Engineer: The starting design is a 64-residue minibinder against a resolvase/invertase-type recombinase catalytic domain-containing protein from Actinomycetes.

The target sequence is: MKPLIYGYMRVASDAPDDELDDIEQQMRRFAEVEGFCYATTFYECQNGSQAAFNELAEELQRTESHHVVVPSMSHISAHPILLAHMVQRLELDAAAQVVELCDVR

The starting binder is: SVNLNAEEQEILREFHKIVDEVLAADPGQSDDQAVANVEARLAEKPKEFYDKLIEAIERLMAAQ

A model of the two together, with the target as the first chain:
């Protein structure tokens, strides 16, 4: 069975739907190429909310899943201190790793 | 894999506690404000704590 992978992206409130669809399709294609089963995408509001990130962490724990794909690490946070904290929370809480779309070789 | 010693693990645990406290104190704050508040809390720590924290973060992020 293919392991599950979850998408996470931060979106502007006025982002066009076709732009969001394009990014999600890139993450789904990544999952297909890398041998994952793409579960769903978590969308985070631009205004600094972590609500979707917290839901992602809970879902990873609930499903015993260990993989997250993002368009880039800046979608988690543009701030190195917060980025390190959030990435390590996924590692500590769910043993999960985060990969960027641009890290595909 | 990266092996953190007991001191590094405690430093990171304290760091995560500080971040969690800052975020809980004002859930509506911006990321910029949250970072400024975390940095203010870190500045209250001894310099050797901060230096070791940065080293531990760099090792962990490089191992990704």
């Amino acid at each position: 069975m293919k392991p599950l992978i979850y998408g996470y992206m931060r979106v502007a409130s006025d982002a066009p739907d076709d732009e969001l669809d394009d990014i999600e399709q890139q993450m789904r294609r990544f999952a297909e190429v890398e041998g994952f089963c793409y579960a769903t995408t978590f969308y985070e509001c631009q205004n600094g909310s972590q609500a979707a990130f917290n839901e992602l962490a809970e879902e990873l724990q609930r499903t015993e899943s260990h993989h997250v794909v993002v368009p880039s690490m800046s979608h988690i946070s543009a701030h190195p201190i917060l980025l390190a904290h959030m990435v390590q929370r996924l590692e500590l809480d769910a043993a999960a790793q985060v990969v960027e779309l641009c890290d595909v070789r | 894999s990266v092996n953190l010693n007991a001191e590094e693990q405690e430093i990171l645990r304290e760091f995560h506690k500080i971040v969690d406290e800052v975020l809980a104190a004002d859930p509506g704050q911006s990321d910029d404000q949250a970072v400024a508040n975390v940095e203010a809390r870190l500045a209250e720590k001894p310099k050797e704590f901060y230096d070791k924290l940065i080293e531990a973060i760099e090792r962990l992020m490089a191992a990704q």

How does it sit?

Analyst: All structures and binding effects here are computed predictions, not measurements. The binder's first helix sets F15, H16, V19 and D20 against target H85. On its second helix, D31, D32 and V35 gather around target H79, and E39 meets target I81. On its third, I57 and M61 rest on target A84.

Engineer: Binder D31 lies against target H79 and L82. Would D31N likely compromise the binder's hold?

Analyst: Yes, the predicted hold weakens. The variant has no reliable placement, so its contacts are unknown. Asparagine keeps roughly the same shape without the negative charge, which suggests that the charge matters.

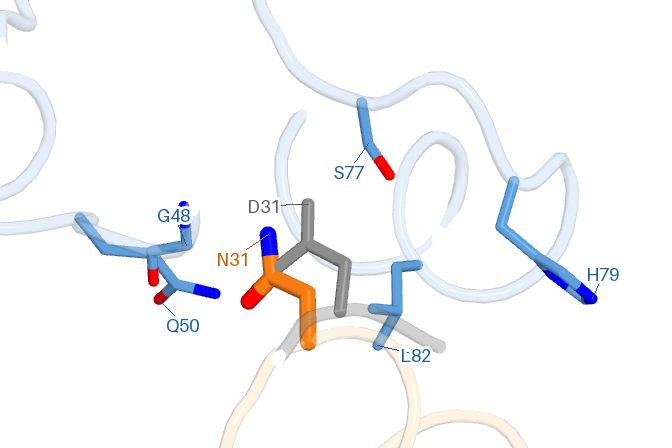
Binder D31N near target S77, H79 and L82, with the old side chain gray, the new one orange and target residues blue. Only one of the repeated predictions is pictured each time, with dashes for its possible hydrogen bonds; the text counts only contacts that most of the models share.

Engineer: At the same spot beside target H79 and L82, is D31L a gain, a loss or neutral?

Analyst: A predicted loss, again with an uncertain binding position. Leucine might seem a good partner for target L82, but hydrophobic bulk apparently cannot stand in for the carboxylate.

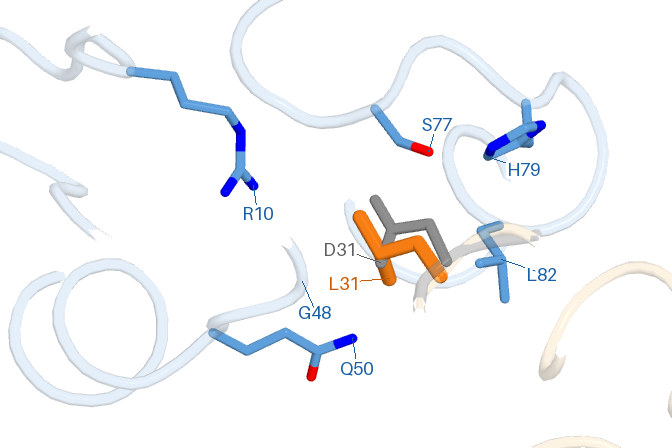
Binder D31L with target R10, H79 and L82.

Engineer: Binder V38, on the second helix, grazes target I81. Is V38W predicted to bind more strongly?

Analyst: No, it is predicted to bind more weakly. No dependable arrangement emerges, so I can only infer that tryptophan is too large for this space.

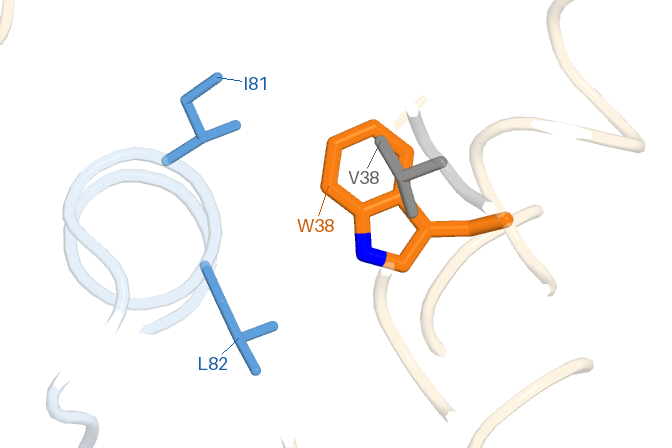
Binder V38W with target I81 and L82.

Engineer: Binder L23, on the first helix, just reaches target Q50 and H85. Would L23R compromise the hold?

Analyst: Unlikely; the predicted hold stays about the same, and the starting design remains the current lead. Arginine brushes target G48, Q50 and L82. Binder L12 gains contact with target Q88, while binder D20 loses its hydrogen bond to target H85, and these changes may offset each other.

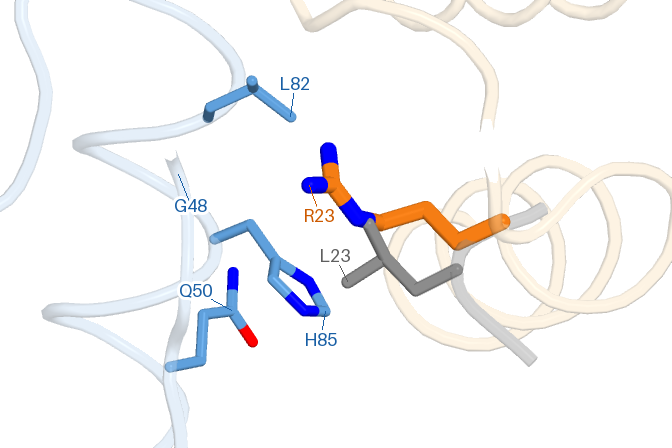
Binder L23R with target G48, Q50, L82 and H85.

Engineer: How would you label L23N, replacing that same light contact with target Q50 and H85?

Analyst: A computed loss, with no trustworthy picture of the complex. A short polar side chain may give up useful nonpolar bulk at the interface edge.

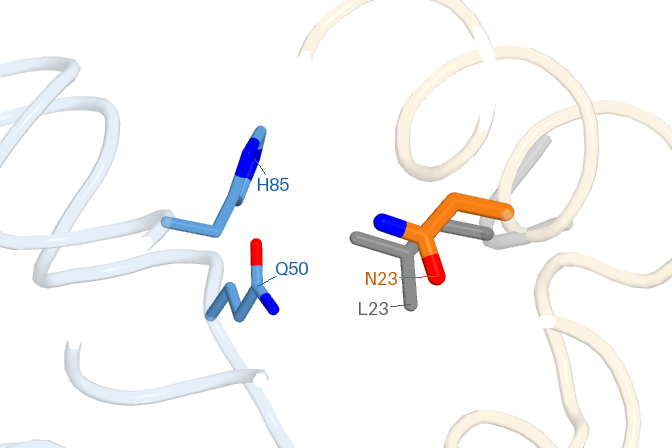
Binder L23N with target Q50 and H85.

Engineer: Binder L60, on the third helix, skims target Q88. Is L60I predicted to bind more strongly?

Analyst: Yes, predicted binding improves, and this variant becomes the current lead. Isoleucine makes fuller contact with target Q88. It branches closer to the backbone than leucine, which probably puts the same hydrophobic volume in a better place.

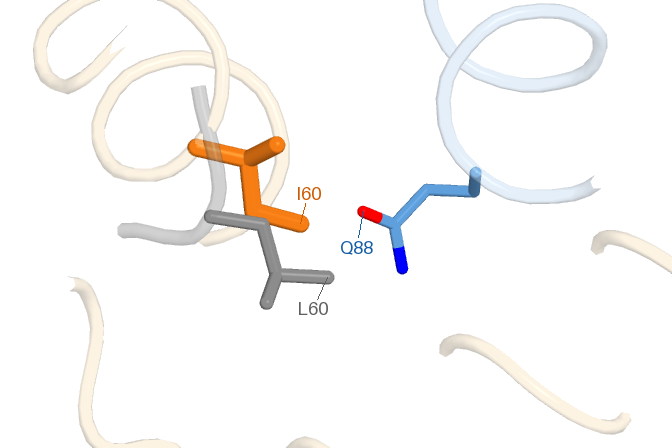
Binder L60I with target Q88.

Engineer: Binder L23 still lightly touches target Q50 and H85. Would adding L23T loosen the hold?

Analyst: Yes, it is expected to. Threonine keeps no consistent target contact, and binder D20 loses its hydrogen bond to target H85. Arginine lost that bond without penalty, so threonine's shorter reach is the likelier cause.

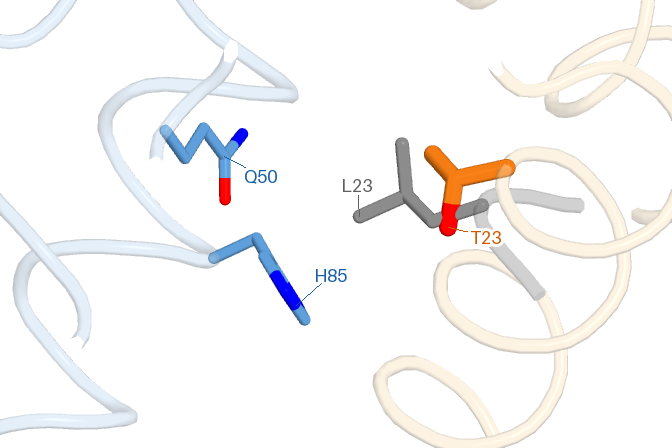
Binder L23T with target Q50 and H85.

Engineer: Back at binder D31, against target H79 and L82, is D31S a gain, a loss or neutral?

Analyst: A large predicted loss, and the binder cannot be placed with confidence. Serine is both uncharged and shorter. Together with asparagine and leucine, it points to a need for the acidic group.

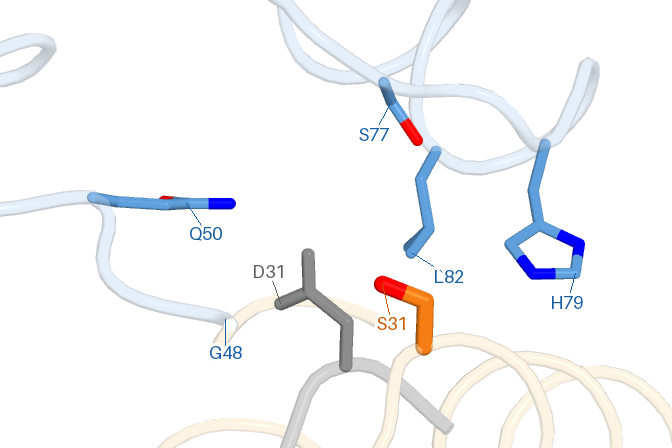
Binder D31S with target S77, H79 and L82.

Engineer: Binder Q64, at the chain's end, brushes target M73, V87 and V98. Should Q64H bind more strongly?

Analyst: No, predicted binding is comparable, so glutamine stays. Histidine finds no lasting contact, and the light touches it gives up probably contribute little.

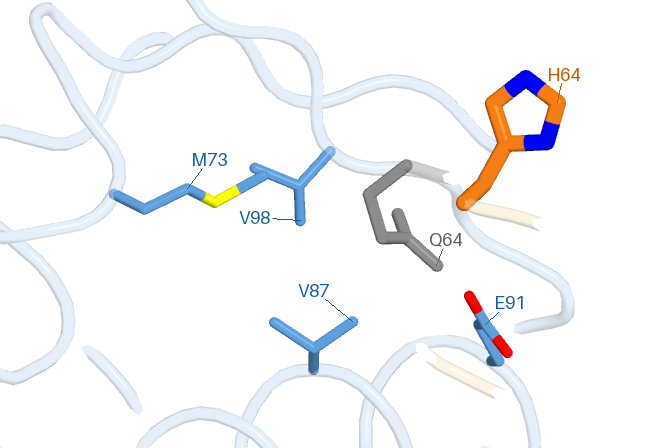
Binder Q64H with target M73, V87 and V98.

Engineer: In the current lead, binder D20 hydrogen-bonds to target H85 and forms a salt bridge with target R89. Would D20Q compromise the hold?

Analyst: Yes, the modelled hold is weaker. Glutamine only grazes target H85, and binder D32 also loses its hydrogen bond to target H79. A neutral amide cannot form the salt bridge, which plausibly explains part of the cost.

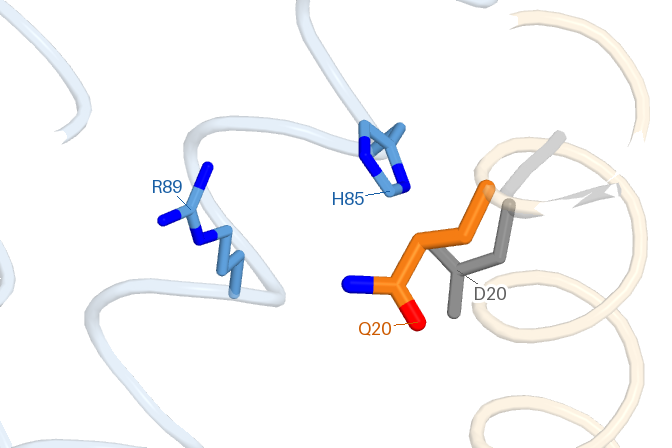
Binder D20Q with target H85 and R89.

Engineer: What label goes on L23Y, where the binder's leucine skims target Q50 and H85?

Analyst: Neutral in the predictions, so leucine stays. Tyrosine settles against target Q50, while the bond from binder D20 to target H85 disappears. This position seems to tolerate long or bulky side chains better than small polar ones.

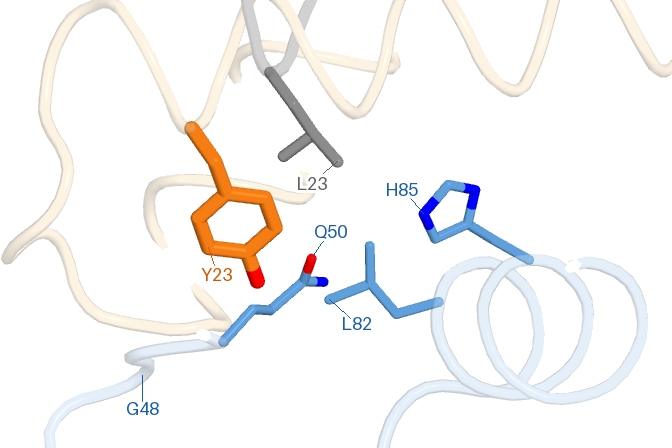
Binder L23Y with target Q50, L82 and H85.

Engineer: Binder M61, on the third helix, rests on target L83 and A84. Is M61D predicted to bind more strongly?

Analyst: No, predicted binding is far weaker. The complex is too uncertain to read contacts from, but pressing a charge against nonpolar residues would likely strip away its water with nothing in return.

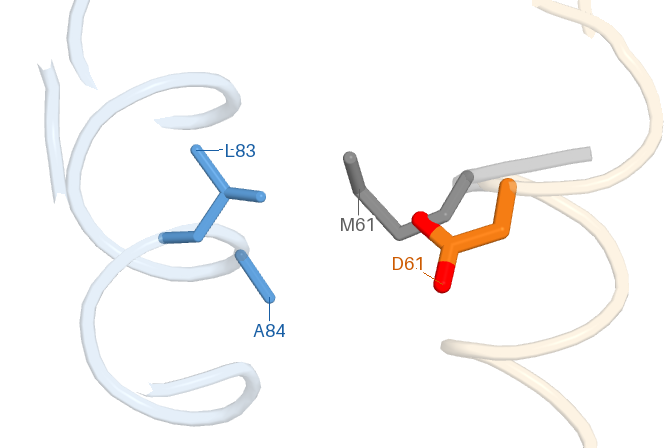
Binder M61D with target L83 and A84.

Engineer: Would M61L, at the same contact with target L83 and A84, compromise the hold?

Analyst: Unlikely; the hold is predicted to tighten greatly, and M61L joins L60I in the current lead. Leucine keeps those contacts and adds target P80, while binder Q64 settles onto target M73. A branched, less flexible hydrophobic side chain probably fits this patch more snugly than methionine.

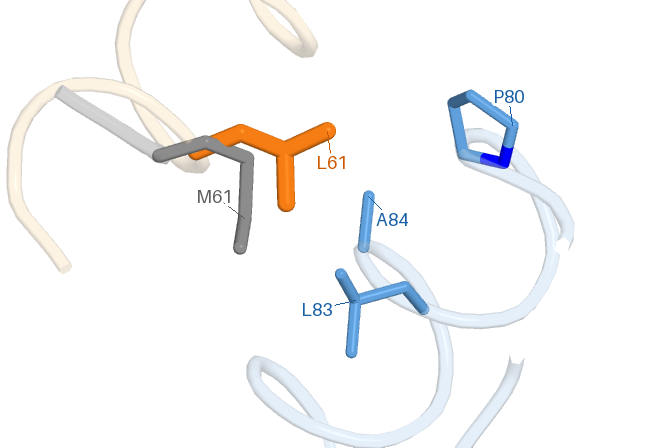
Binder M61L with target P80, L83 and A84.

Engineer: Binder H16, on the first helix, hydrogen-bonds to target H85 and lies against it and target Q88. Is H16P a gain, a loss or neutral?

Analyst: A large computed loss. Proline hardly reaches target H85, and binder I60 loses its packing against target Q88. Besides removing the hydrogen bond, proline probably distorts the helix, and this round cannot separate those effects.

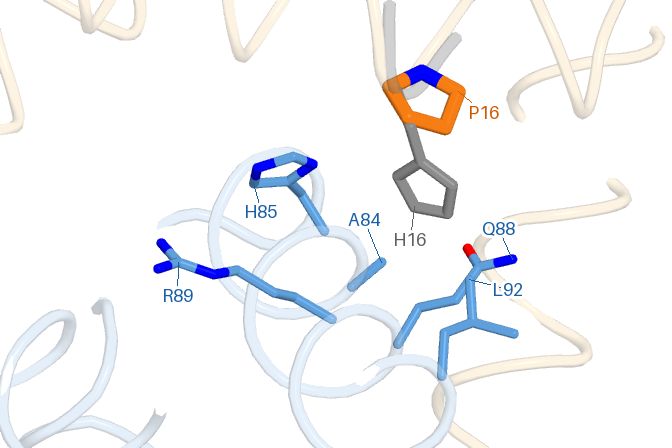
Binder H16P with target H85, Q88 and R89.

Engineer: Binder V35, on the second helix, sits against target H79 and L82. Is V35N predicted to bind more strongly?

Analyst: Yes, stronger binding is predicted, and V35N enters the current lead. Asparagine keeps those contacts and adds a hydrogen bond to target H79. Binder D31 leaves target H79 and L82 for a salt bridge with target R10 and a backbone-to-backbone hydrogen bond with target G48. Binder Q29 gains a backbone hydrogen bond to target S49, though binder D20 loses its bond to target H85. The new polar network probably outweighs what is given up.

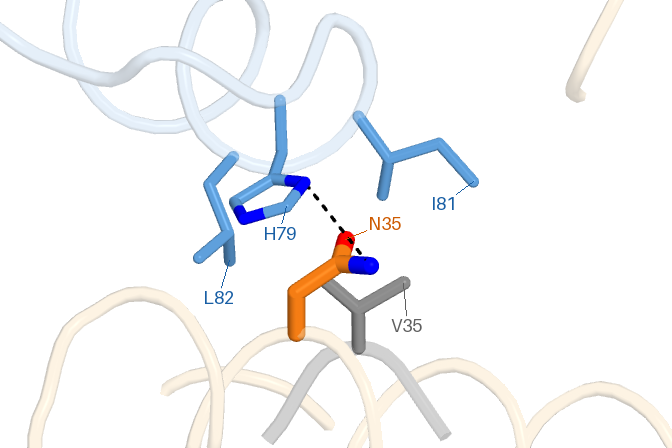
Binder V35N with target H79, I81 and L82.

Engineer: Binder I57, on the third helix, nestles against target I81 and A84. Would I57W compromise the hold?

Analyst: Yes, severely, according to the prediction. Tryptophan meets target A84 and Q88, and both it and binder I54 come away from target I81. Binder D31 trades its salt bridge with target R10 for a hydrogen bond to the backbone of target A78, and binder Q29 loses its bond to target S49. The large ring seems to shift the binder, disturbing even distant contacts.

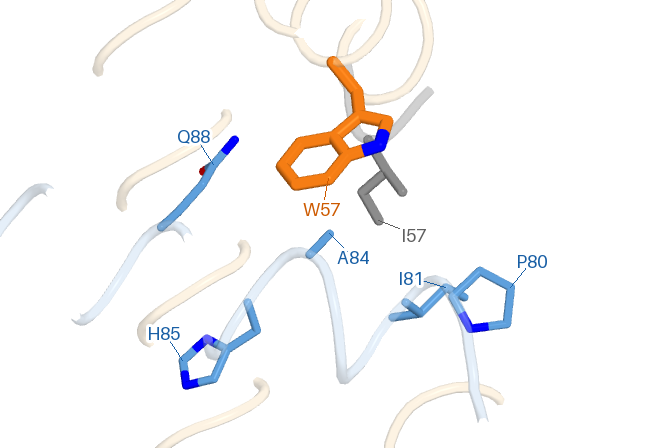
Binder I57W with target I81, A84 and Q88.

Engineer: Binder I60 leans on target Q88. How would you label I60N?

Analyst: A predicted loss. Asparagine holds no steady target contact. Binder D31 again swaps target R10 for the A78 backbone, binder Q29 loses its bond to target S49, and binder L23 comes off target Q50, although binder D20 regains its bond to target H85. Nonpolar packing here probably helps seat the wider interface.

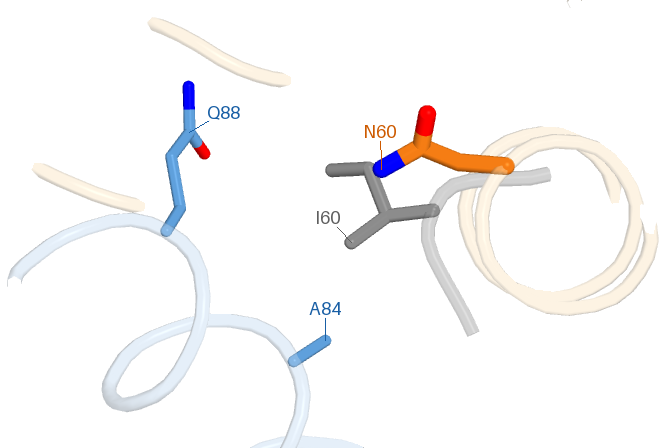
Binder I60N with target A84 and Q88.

Engineer: Binder Q29, in a loop, makes a backbone hydrogen bond to target S49. Is Q29T expected to bind more strongly?

Analyst: No, it is predicted to be comparable, and the replacement is not kept. Threonine only brushes target G48 and S49, which suggests that this hydrogen bond contributes little by itself.

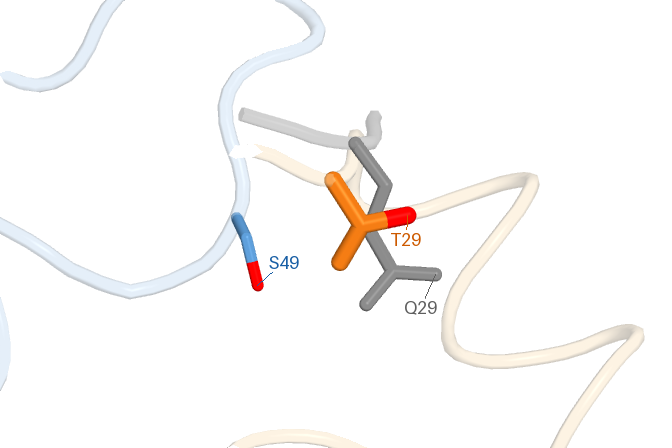
Binder Q29T with target S49.

Engineer: Which design ranks best overall?

Analyst: The V35N/L60I/M61L variant, which has a confidently modelled interface and is predicted to bind far better than the start.

Its sequence is: SVNLNAEEQEILREFHKIVDEVLAADPGQSDDQANANVEARLAEKPKEFYDKLIEAIERILAAQ

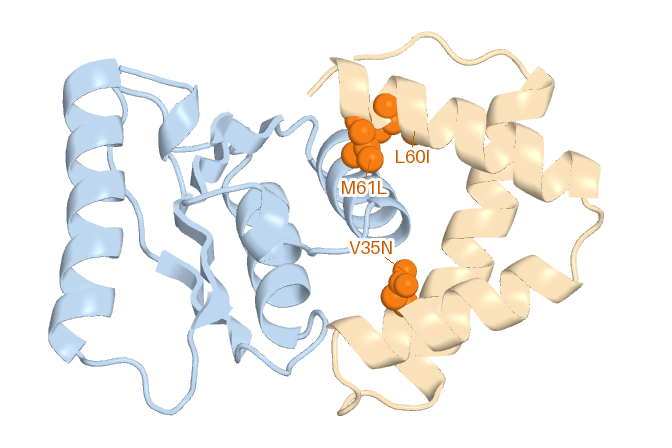
The whole final complex, with the target pale blue, the binder pale orange and the V35N/L60I/M61L side chains as orange spheres.

Engineer: What does this target want from a binder?

Analyst: The predictions favor medium-sized, branched hydrophobic side chains along the target helix from P80 to Q88. That means leucine at binder position 61 against target P80, L83 and A84, isoleucine at 57 against target I81 and A84, and isoleucine at 60 against target Q88. On the binder's first helix, they favor H16 bonding to target H85 and an acidic D20 facing target R89. Binder F15 and V19 also cover target H85, though no replacement tests them.

Around the target's loops they favor polar partners, with binder N35 and D32 hydrogen-bonding to target H79, and binder D31 reaching target R10, G48 and S77. Binder positions 29 and 64 show some latitude, as does 23 if its side chain stays large.

They disfavor removing the charge at binder 31 or 20, small polar residues at 23 or 60, aspartate at 61, proline at 16, and tryptophan at 38 or 57.